Interviewer: What is the starting design, and how does it sit? The target is a glutaredoxin family protein from a Chloroflexota bacterium: MIRVRLMARPDCGLCDEALGALRRLSRRTSLDIERVDVTRDPDLLGRYLVRVPVLVVGGAELDAAGIDDAAIGRWLDEVAG

The starting minibinder is: SLEELKEELKELLRDYMKFVRKNERKRKNGEMSPEEYKEYIEGKKEYAKLVEELEKKIEEEEAKQ

Here is the predicted structure of the unmutated complex.
Amino acid sequence: MIRVRLMARPDCGLCDEALGALRRLSRRTSLDIERVDVTRDPDLLGRYLVRVPVLVVGGAELDAAGIDDAAIGRWLDEVAG
Amino acid sequence: SLEELKEELKELLRDYMKFVRKNERKRKNGEMSPEEYKEYIEGKKEYAKLVEELEKKIEEEEAKQ
């Protein structure tokens, strides 16, 4: 089980794409996906607003805008393995 | 000045949000070519770089206070 937070905001098509990629990957890898709305926390907003979507596993981050399923999958294997 | 840098950051973030809204509307409406999508992703990265640079300047100015 890999616990992945998707740092995101409402009305974010790139964030929706990243979520879709994670859901497709979850067919092959056990994922616990949490979508986090960065606009609800000033610290998160400052850190992530211009960067969303960002994937976070433990202390590792991946800027996921425009990143395909395979690249996300490889990253998940690296940070979980 | 610190006040001027902070105002620049607010303006930059406002511009970023306008940029994002315009491109997201085009994508939602099916009006974005693959080339325009690449340009959108690159533009987003450029905004993130500009914000990072301006935030560093603000930190440097705060350290002088």
């Amino acid at each position: 089980m890999i616990r992945v937070r998707l740092m995101a905001r409402p009305d974010c098509g790139l964030c929706d794409e990243a979520l879709g990629a994670l859901r497709r990957l979850s067919r092959r890898t056990s994922l616990d996906i949490e979508r986090v709305d960065v606009t609800r926390d000033p610290d998160l907003l400052g850190r992530y607003l211009v960067r969303v979507p960002v994937l976070v596993v433990g202390g590792a981050e991946l800027d996921a805008a425009g990143i395909d399923d395979a690249a996300i999958g490889r990253w998940l294997d690296e940070v979980a393995g | 000045s610190l006040e001027e840098l902070k105002e620049e950051l607010k303006e930059l973030l406002r511009d970023y949000m306008k940029f994002v809204r315009k491109n997201e509307r085009k994508r939602k409406n099916g009006e974005m070519s693959p080339e325009e999508y690449k340009e959108y992703i690159e533009g987003k990265k450029e905004y993130a770089k500009l914000v990072e640079e301006l935030e560093k300047k603000i930190e440097e100015e705060e350290a002088k206070q």

Designer: It lays two helices against the target. On the first, Y16 touches target V50, E24 hydrogen-bonds to the backbone of target G13 and L14, and R27 forms a salt bridge with target E17. On the second, Y37, Y40, I41 and K44 surround target L14, while V51 meets target V50. Every structure and binding effect here is computed, not measured.

Interviewer: With that as the reference, round one tries E24K and Y37K. E24 holds the target backbone, while Y37 covers target L14 and G66 and hydrogen-bonds to E17. What happens?

Designer: The modelled interaction gets weaker. K24 pairs with target D11 and K37 with E17, but the backbone bonds at 24, the ring's packing and R27's salt bridge disappear. The new charge pairs apparently cannot compensate.

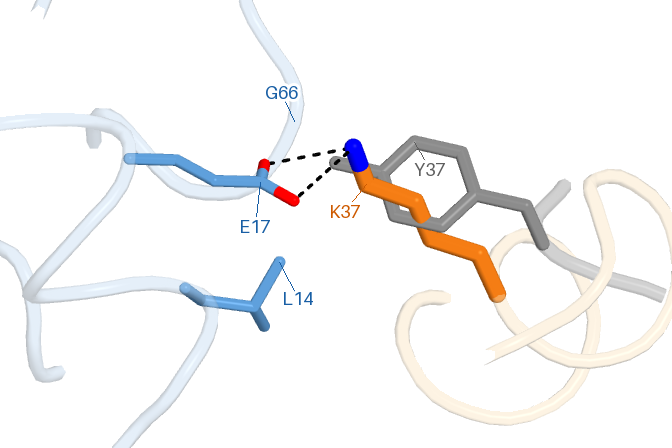
Y37K near target L14, E17 and G66, with the old side chain gray, the new one orange and target residues blue. The close-ups each come from a single predicted structure, whose polar contacts are dashed; some don't hold up in repeat predictions, and the text doesn't count them.

Interviewer: Round two combines E24M, R27H and K44R. Besides the polar contacts at 24 and 27, this affects K44, which bonds to the backbone of target V50, R51 and V52.

Designer: Predicted affinity is far lower, and the binder has no reliable placement. Methionine cannot reproduce glutamate's hydrogen bonds, which may contribute, but the substitutions cannot be separated.

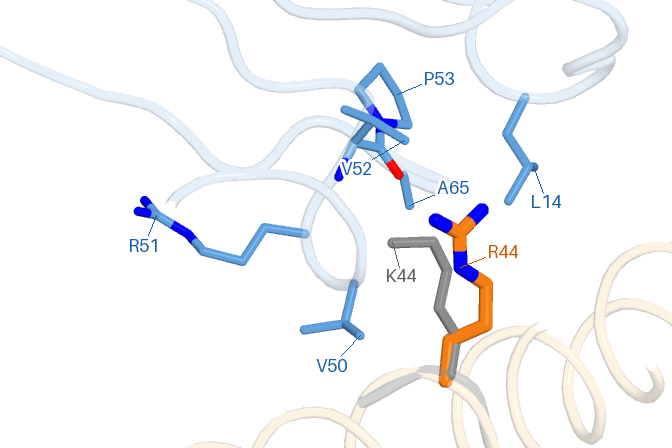
K44R overlaid on the reference pose, near target L14, V50 to P53, and A65.

Interviewer: What about Y16H, Y40M and I41K? Y16 touches target V50, Y40 touches L14, and I41 spans L14, A65 and G66.

Designer: The set is predicted to be very harmful, leaving the pose uncertain. Smaller or charged side chains may cover these nonpolar patches poorly.

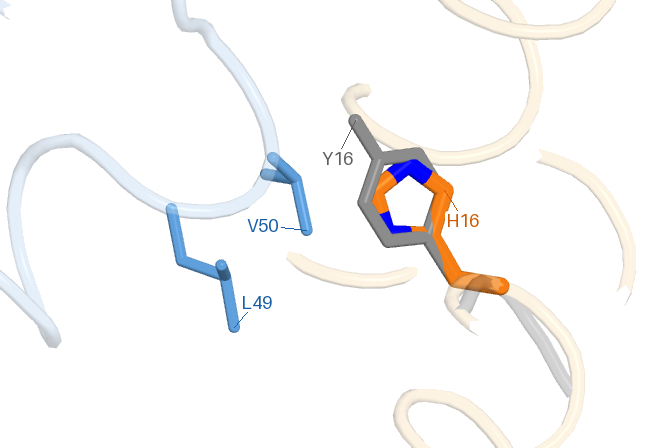
Y16H overlaid on the reference pose, beside target L49 and V50.

Interviewer: Round four tries K10R and Y37H. K10 has no lasting target contact, and Y37 meets target L14, G66 and E17.

Designer: The predicted effect is strongly negative. H37 only grazes L14 and G66 and makes no hydrogen bond to E17, while R10 stays off the interface. In these surroundings, the smaller ring seems to fall short.

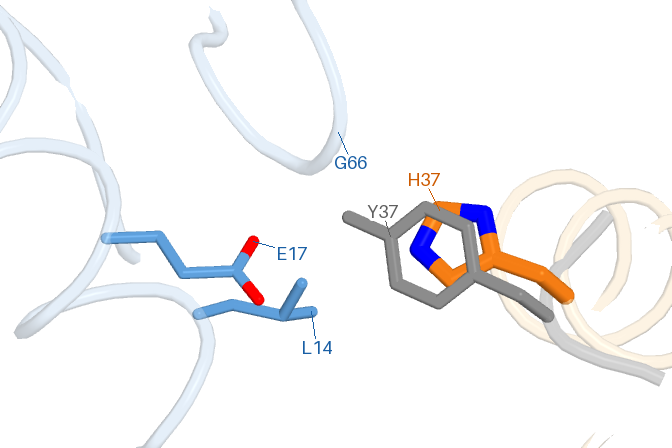
Y37H beside target L14, E17 and G66.

Interviewer: Next come Y16R, R27Y and V51L. Y16 and V51 both lean on target V50, and R27 pairs with target E17.

Designer: This variant is predicted to bind far more weakly, with no dependable pose. Changing both neighbours of V50 while removing a salt bridge may disturb too much at once.

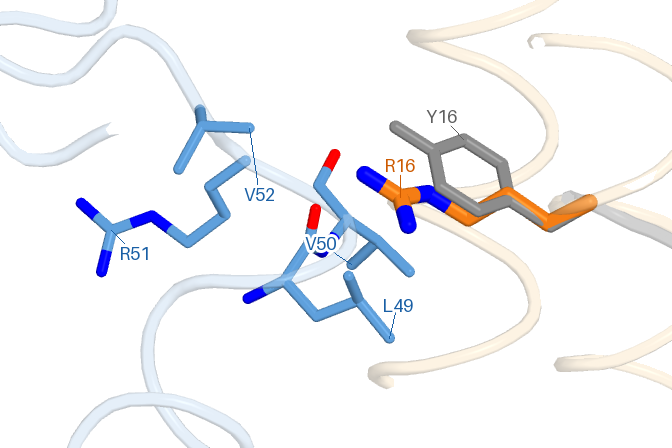
Y16R overlaid on the reference pose, near target L49 to V52.

Interviewer: And M17R with E24V? The binder's M17 brushes target R9 and L49, and E24 bonds to the G13 and L14 backbone.

Designer: The modelled interaction gets much weaker, and its geometry is unresolved. Valine's side chain cannot accept hydrogen bonds, and arginine might repel target R9.

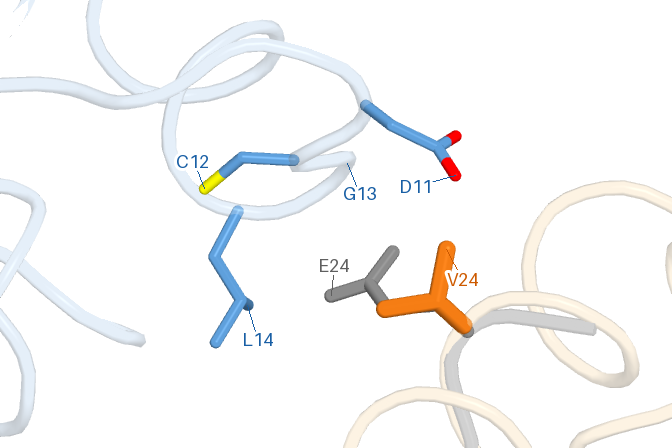
E24V overlaid on the reference pose, near target D11 to L14.

Interviewer: Round seven has Y16F, E24Y and V51M, changing those same backbone bonds and both contacts with target V50.

Designer: Predicted affinity drops sharply, and no clear pose emerges. Tyrosine may be too bulky at 24, although the other substitutions could also be responsible.

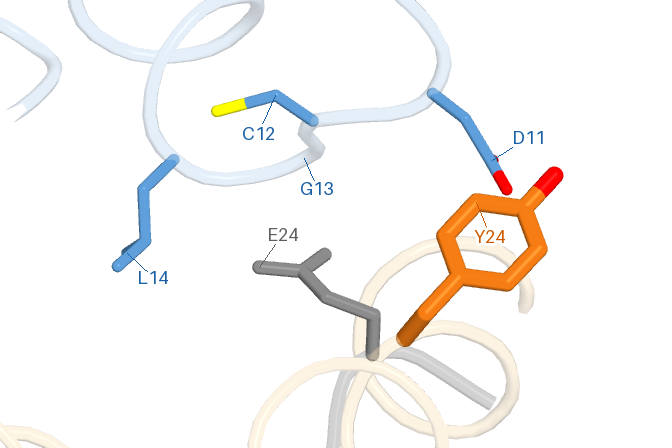
E24Y overlaid on the reference pose, near target D11 to L14.

Interviewer: How about E24L and K44E? Both old residues bond to target backbone, E24 around G13 and K44 around V50.

Designer: Together they are predicted to be very harmful, and the binder's position is doubtful. Leucine offers no hydrogen bonds, and glutamate cannot donate them as lysine does, so both attachments are probably lost.

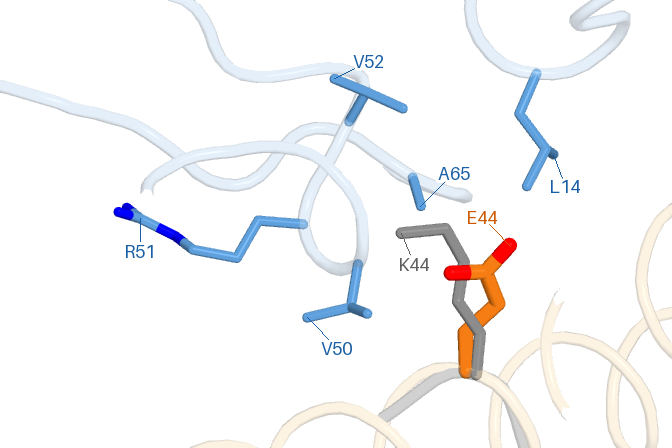
K44E overlaid on the reference pose, near target L14, V50 to V52, and A65.

Interviewer: Round nine brings M17I, K28G and Y40K. M17 skims target R9 and L49, K28 has no regular partner, and Y40 rests on target L14.

Designer: The predicted effect is heavily negative, without a trustworthy pose. Glycine could loosen the helix, and lysine may cover L14 less well than a ring.

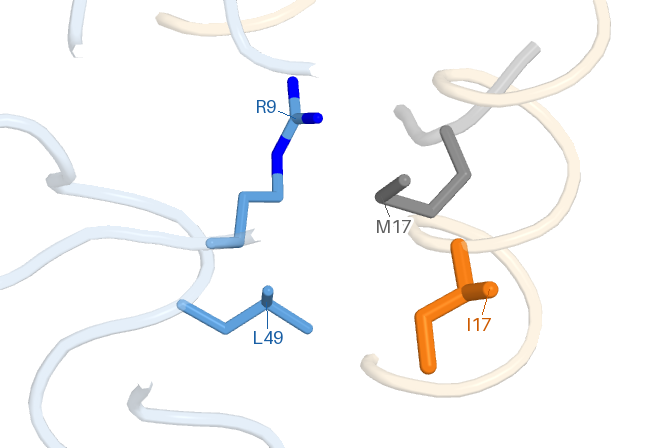
M17I beside target R9 and L49.

Interviewer: Then M17D, E24A and K28E? Of the old residues, only E24 has a steady contact, with the target backbone.

Designer: The design is predicted to bind much more weakly and finds no settled position. Alanine removes the carboxylate at 24, a plausible cause, though it is not tested alone.

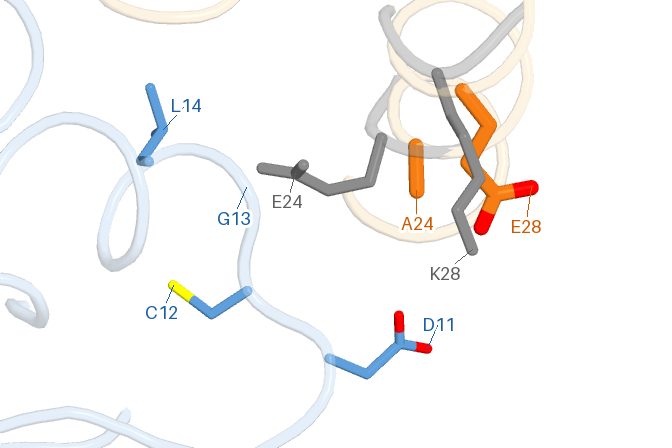
E24A and K28E overlaid on the reference pose, with target D11 to L14.

Interviewer: Round eleven combines K10R, R27K and Y37H. K10 is off the interface, R27 pairs with target E17, and Y37 meets L14, G66 and E17.

Designer: Predicted affinity is higher, and this becomes the reference. K27 keeps the salt bridge and also lies against target G13 and E17. H37 touches L14 and hydrogen-bonds to E17, and E24 gains contact with target C12. Only R27K separates this from round four, so it makes the difference in this background, perhaps by letting histidine settle against E17.

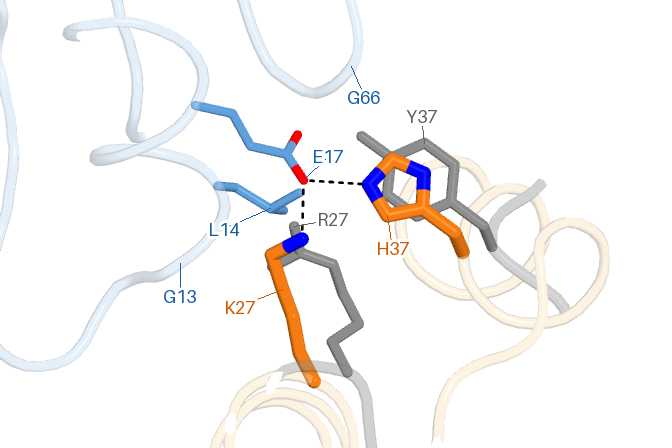
Y37H and R27K around target G13, L14, E17 and G66.

Interviewer: From there, what do M17Q, V20P and E55Q do? M17 now rests on target L49, while V20 grazes target R9 and E55 grazes G46.

Designer: The modelled interaction gets far weaker, with no reliable pose. Proline within the first helix is a natural suspect, since it breaks the helical hydrogen-bond pattern.

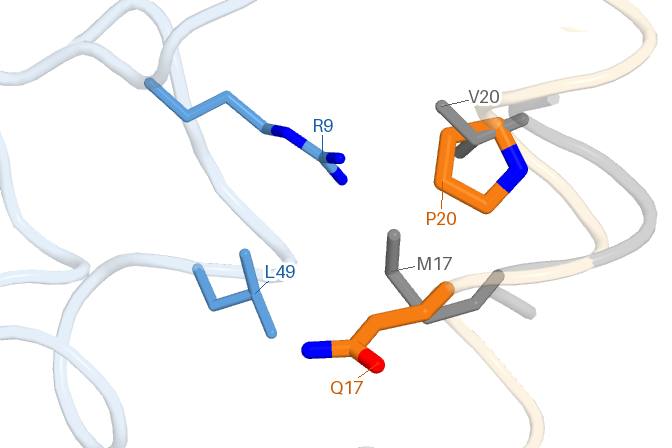
M17Q and V20P near target R9 and L49.

Interviewer: Round thirteen tries E24D, Y40R and I41L. E24 meets target C12 and G13, Y40 touches L14, and I41 spans L14, A65 and G66.

Designer: The combination is predicted to be very harmful. D24 keeps the G13 bond and L41 keeps isoleucine's partners. R40 still touches L14 and now pairs with target E17, while K27 loses its contacts with G13 and E17. The arginine may be displacing the lysine.

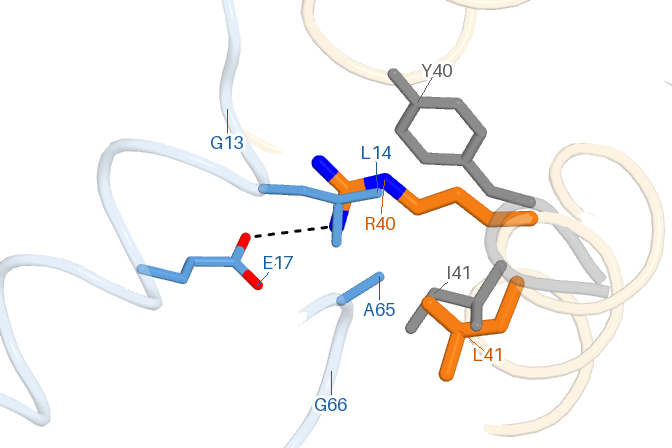
I41L and Y40R around target G13, L14, E17, A65 and G66.

Interviewer: What of K27M and I41V? K27 lies along target G13 and forms the E17 salt bridge, and I41 covers L14, A65 and G66.

Designer: This design is predicted to bind more tightly and takes over as the reference. M27 lies across G13, L14 and E17, while the shorter V41 keeps A65 and G66. Methionine may take up the covering of L14 that valine gives up, and the salt bridge appears dispensable here.

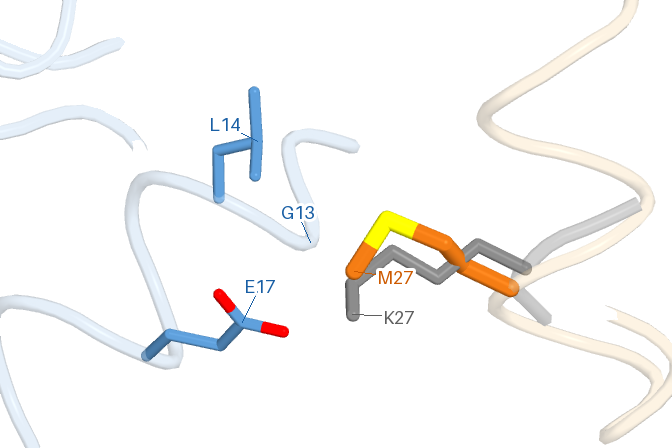
K27M beside target G13, L14 and E17.

Interviewer: Round fifteen has E24D, K44V and E60A. E24 meets target C12 and G13, K44 touches L14 and bonds to the V50 and V52 backbone, and E60 has no steady contact.

Designer: The predicted effect is positive, so all three carry forward. D24 keeps C12 and G13 and adds a salt bridge with target R9. Binder V20 settles against R9, and M17 against L49. V44 only skims its neighbours, and A60 stays clear. Shorter side chains may let the first helix sit closer, but E24D also appears in round thirteen without that bridge, so context seems to matter.

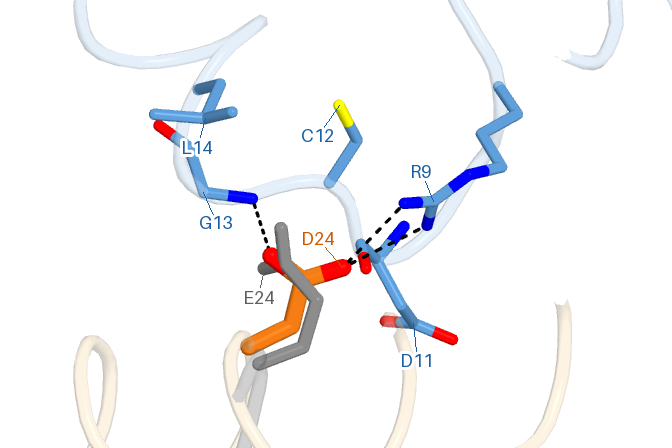
E24D beside target R9 and D11 to L14.

Interviewer: And D24E with M27R, restoring both starting residues? D24 engages target R9, C12 and G13, and M27 covers G13, L14 and E17.

Designer: Predicted affinity is much lower. E24 keeps only the G13 bond, and R27 touches only G13, with no salt bridge to E17. The M17 and V20 contacts go too, suggesting that the longer side chains unseat the first helix.

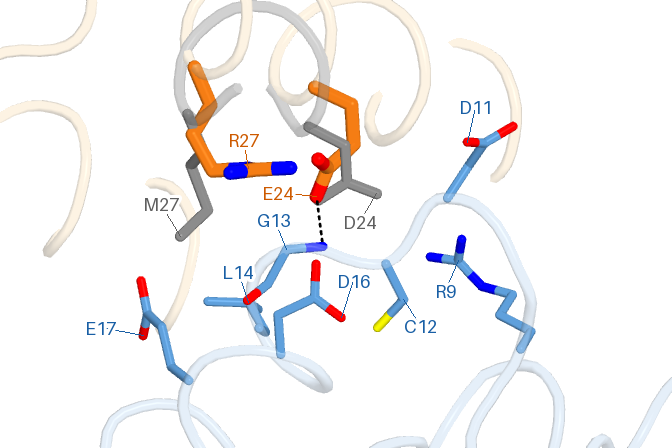
D24E and M27R near target R9, D11 to L14, D16 and E17.

Interviewer: Round seventeen tries D24A and A48V. D24 holds target R9, C12 and G13, and A48 sits against target V50.

Designer: The modelled interaction gets far weaker, and the placement becomes uncertain. Alanine can make neither of aspartate's polar interactions, and valine might crowd V50.

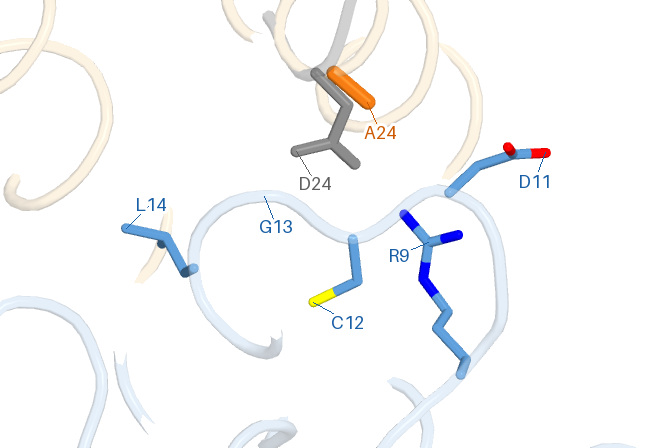
D24A overlaid on the reference pose, near target R9 and D11 to L14.

Interviewer: Which design comes out best overall?

Designer: The one from round fifteen, carrying K10R, E24D, R27M, Y37H, I41V, K44V and E60A. It is predicted to bind far more tightly than the start, with a confidently modelled interface. Its sequence is: SLEELKEELRELLRDYMKFVRKNDRKMKNGEMSPEEHKEYVEGVKEYAKLVEELEKKIEAEEAKQ

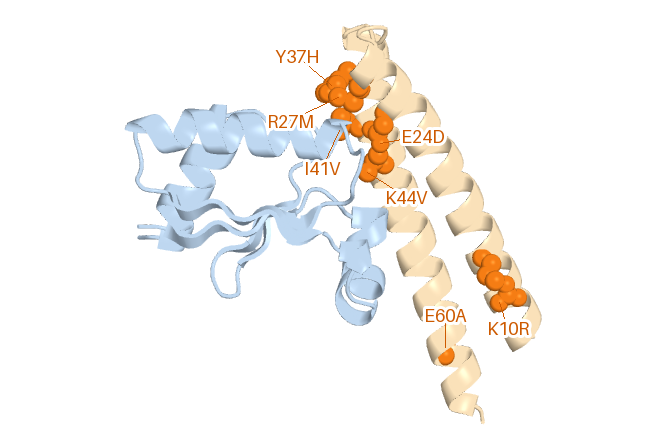
The final complex, with the target pale blue, the binder pale orange and side chains that differ from the start as orange spheres.

Interviewer: So what does this target want from a binder?

Designer: The predictions favor a carboxylate at binder position 24, here an aspartate that bonds to the target's G13 backbone and pairs with R9. They favor covering target L14 with M27, H37 and Y40, with the histidine hydrogen-bonding to E17 and a compact V41 reaching A65 and G66. Around target L49 and V50, they favor an aromatic Y16, which also bonds to the L49 backbone, and nonpolar M17, A48 and V51, with V20 against R9. Lysine's backbone bonds at 44 are not required.

They disfavor removing the acid at 24, placing positive charges at 37, 40 or 41, and putting proline or glycine into the first helix. Because substitutions always come in groups, these warnings describe combinations more surely than single residues.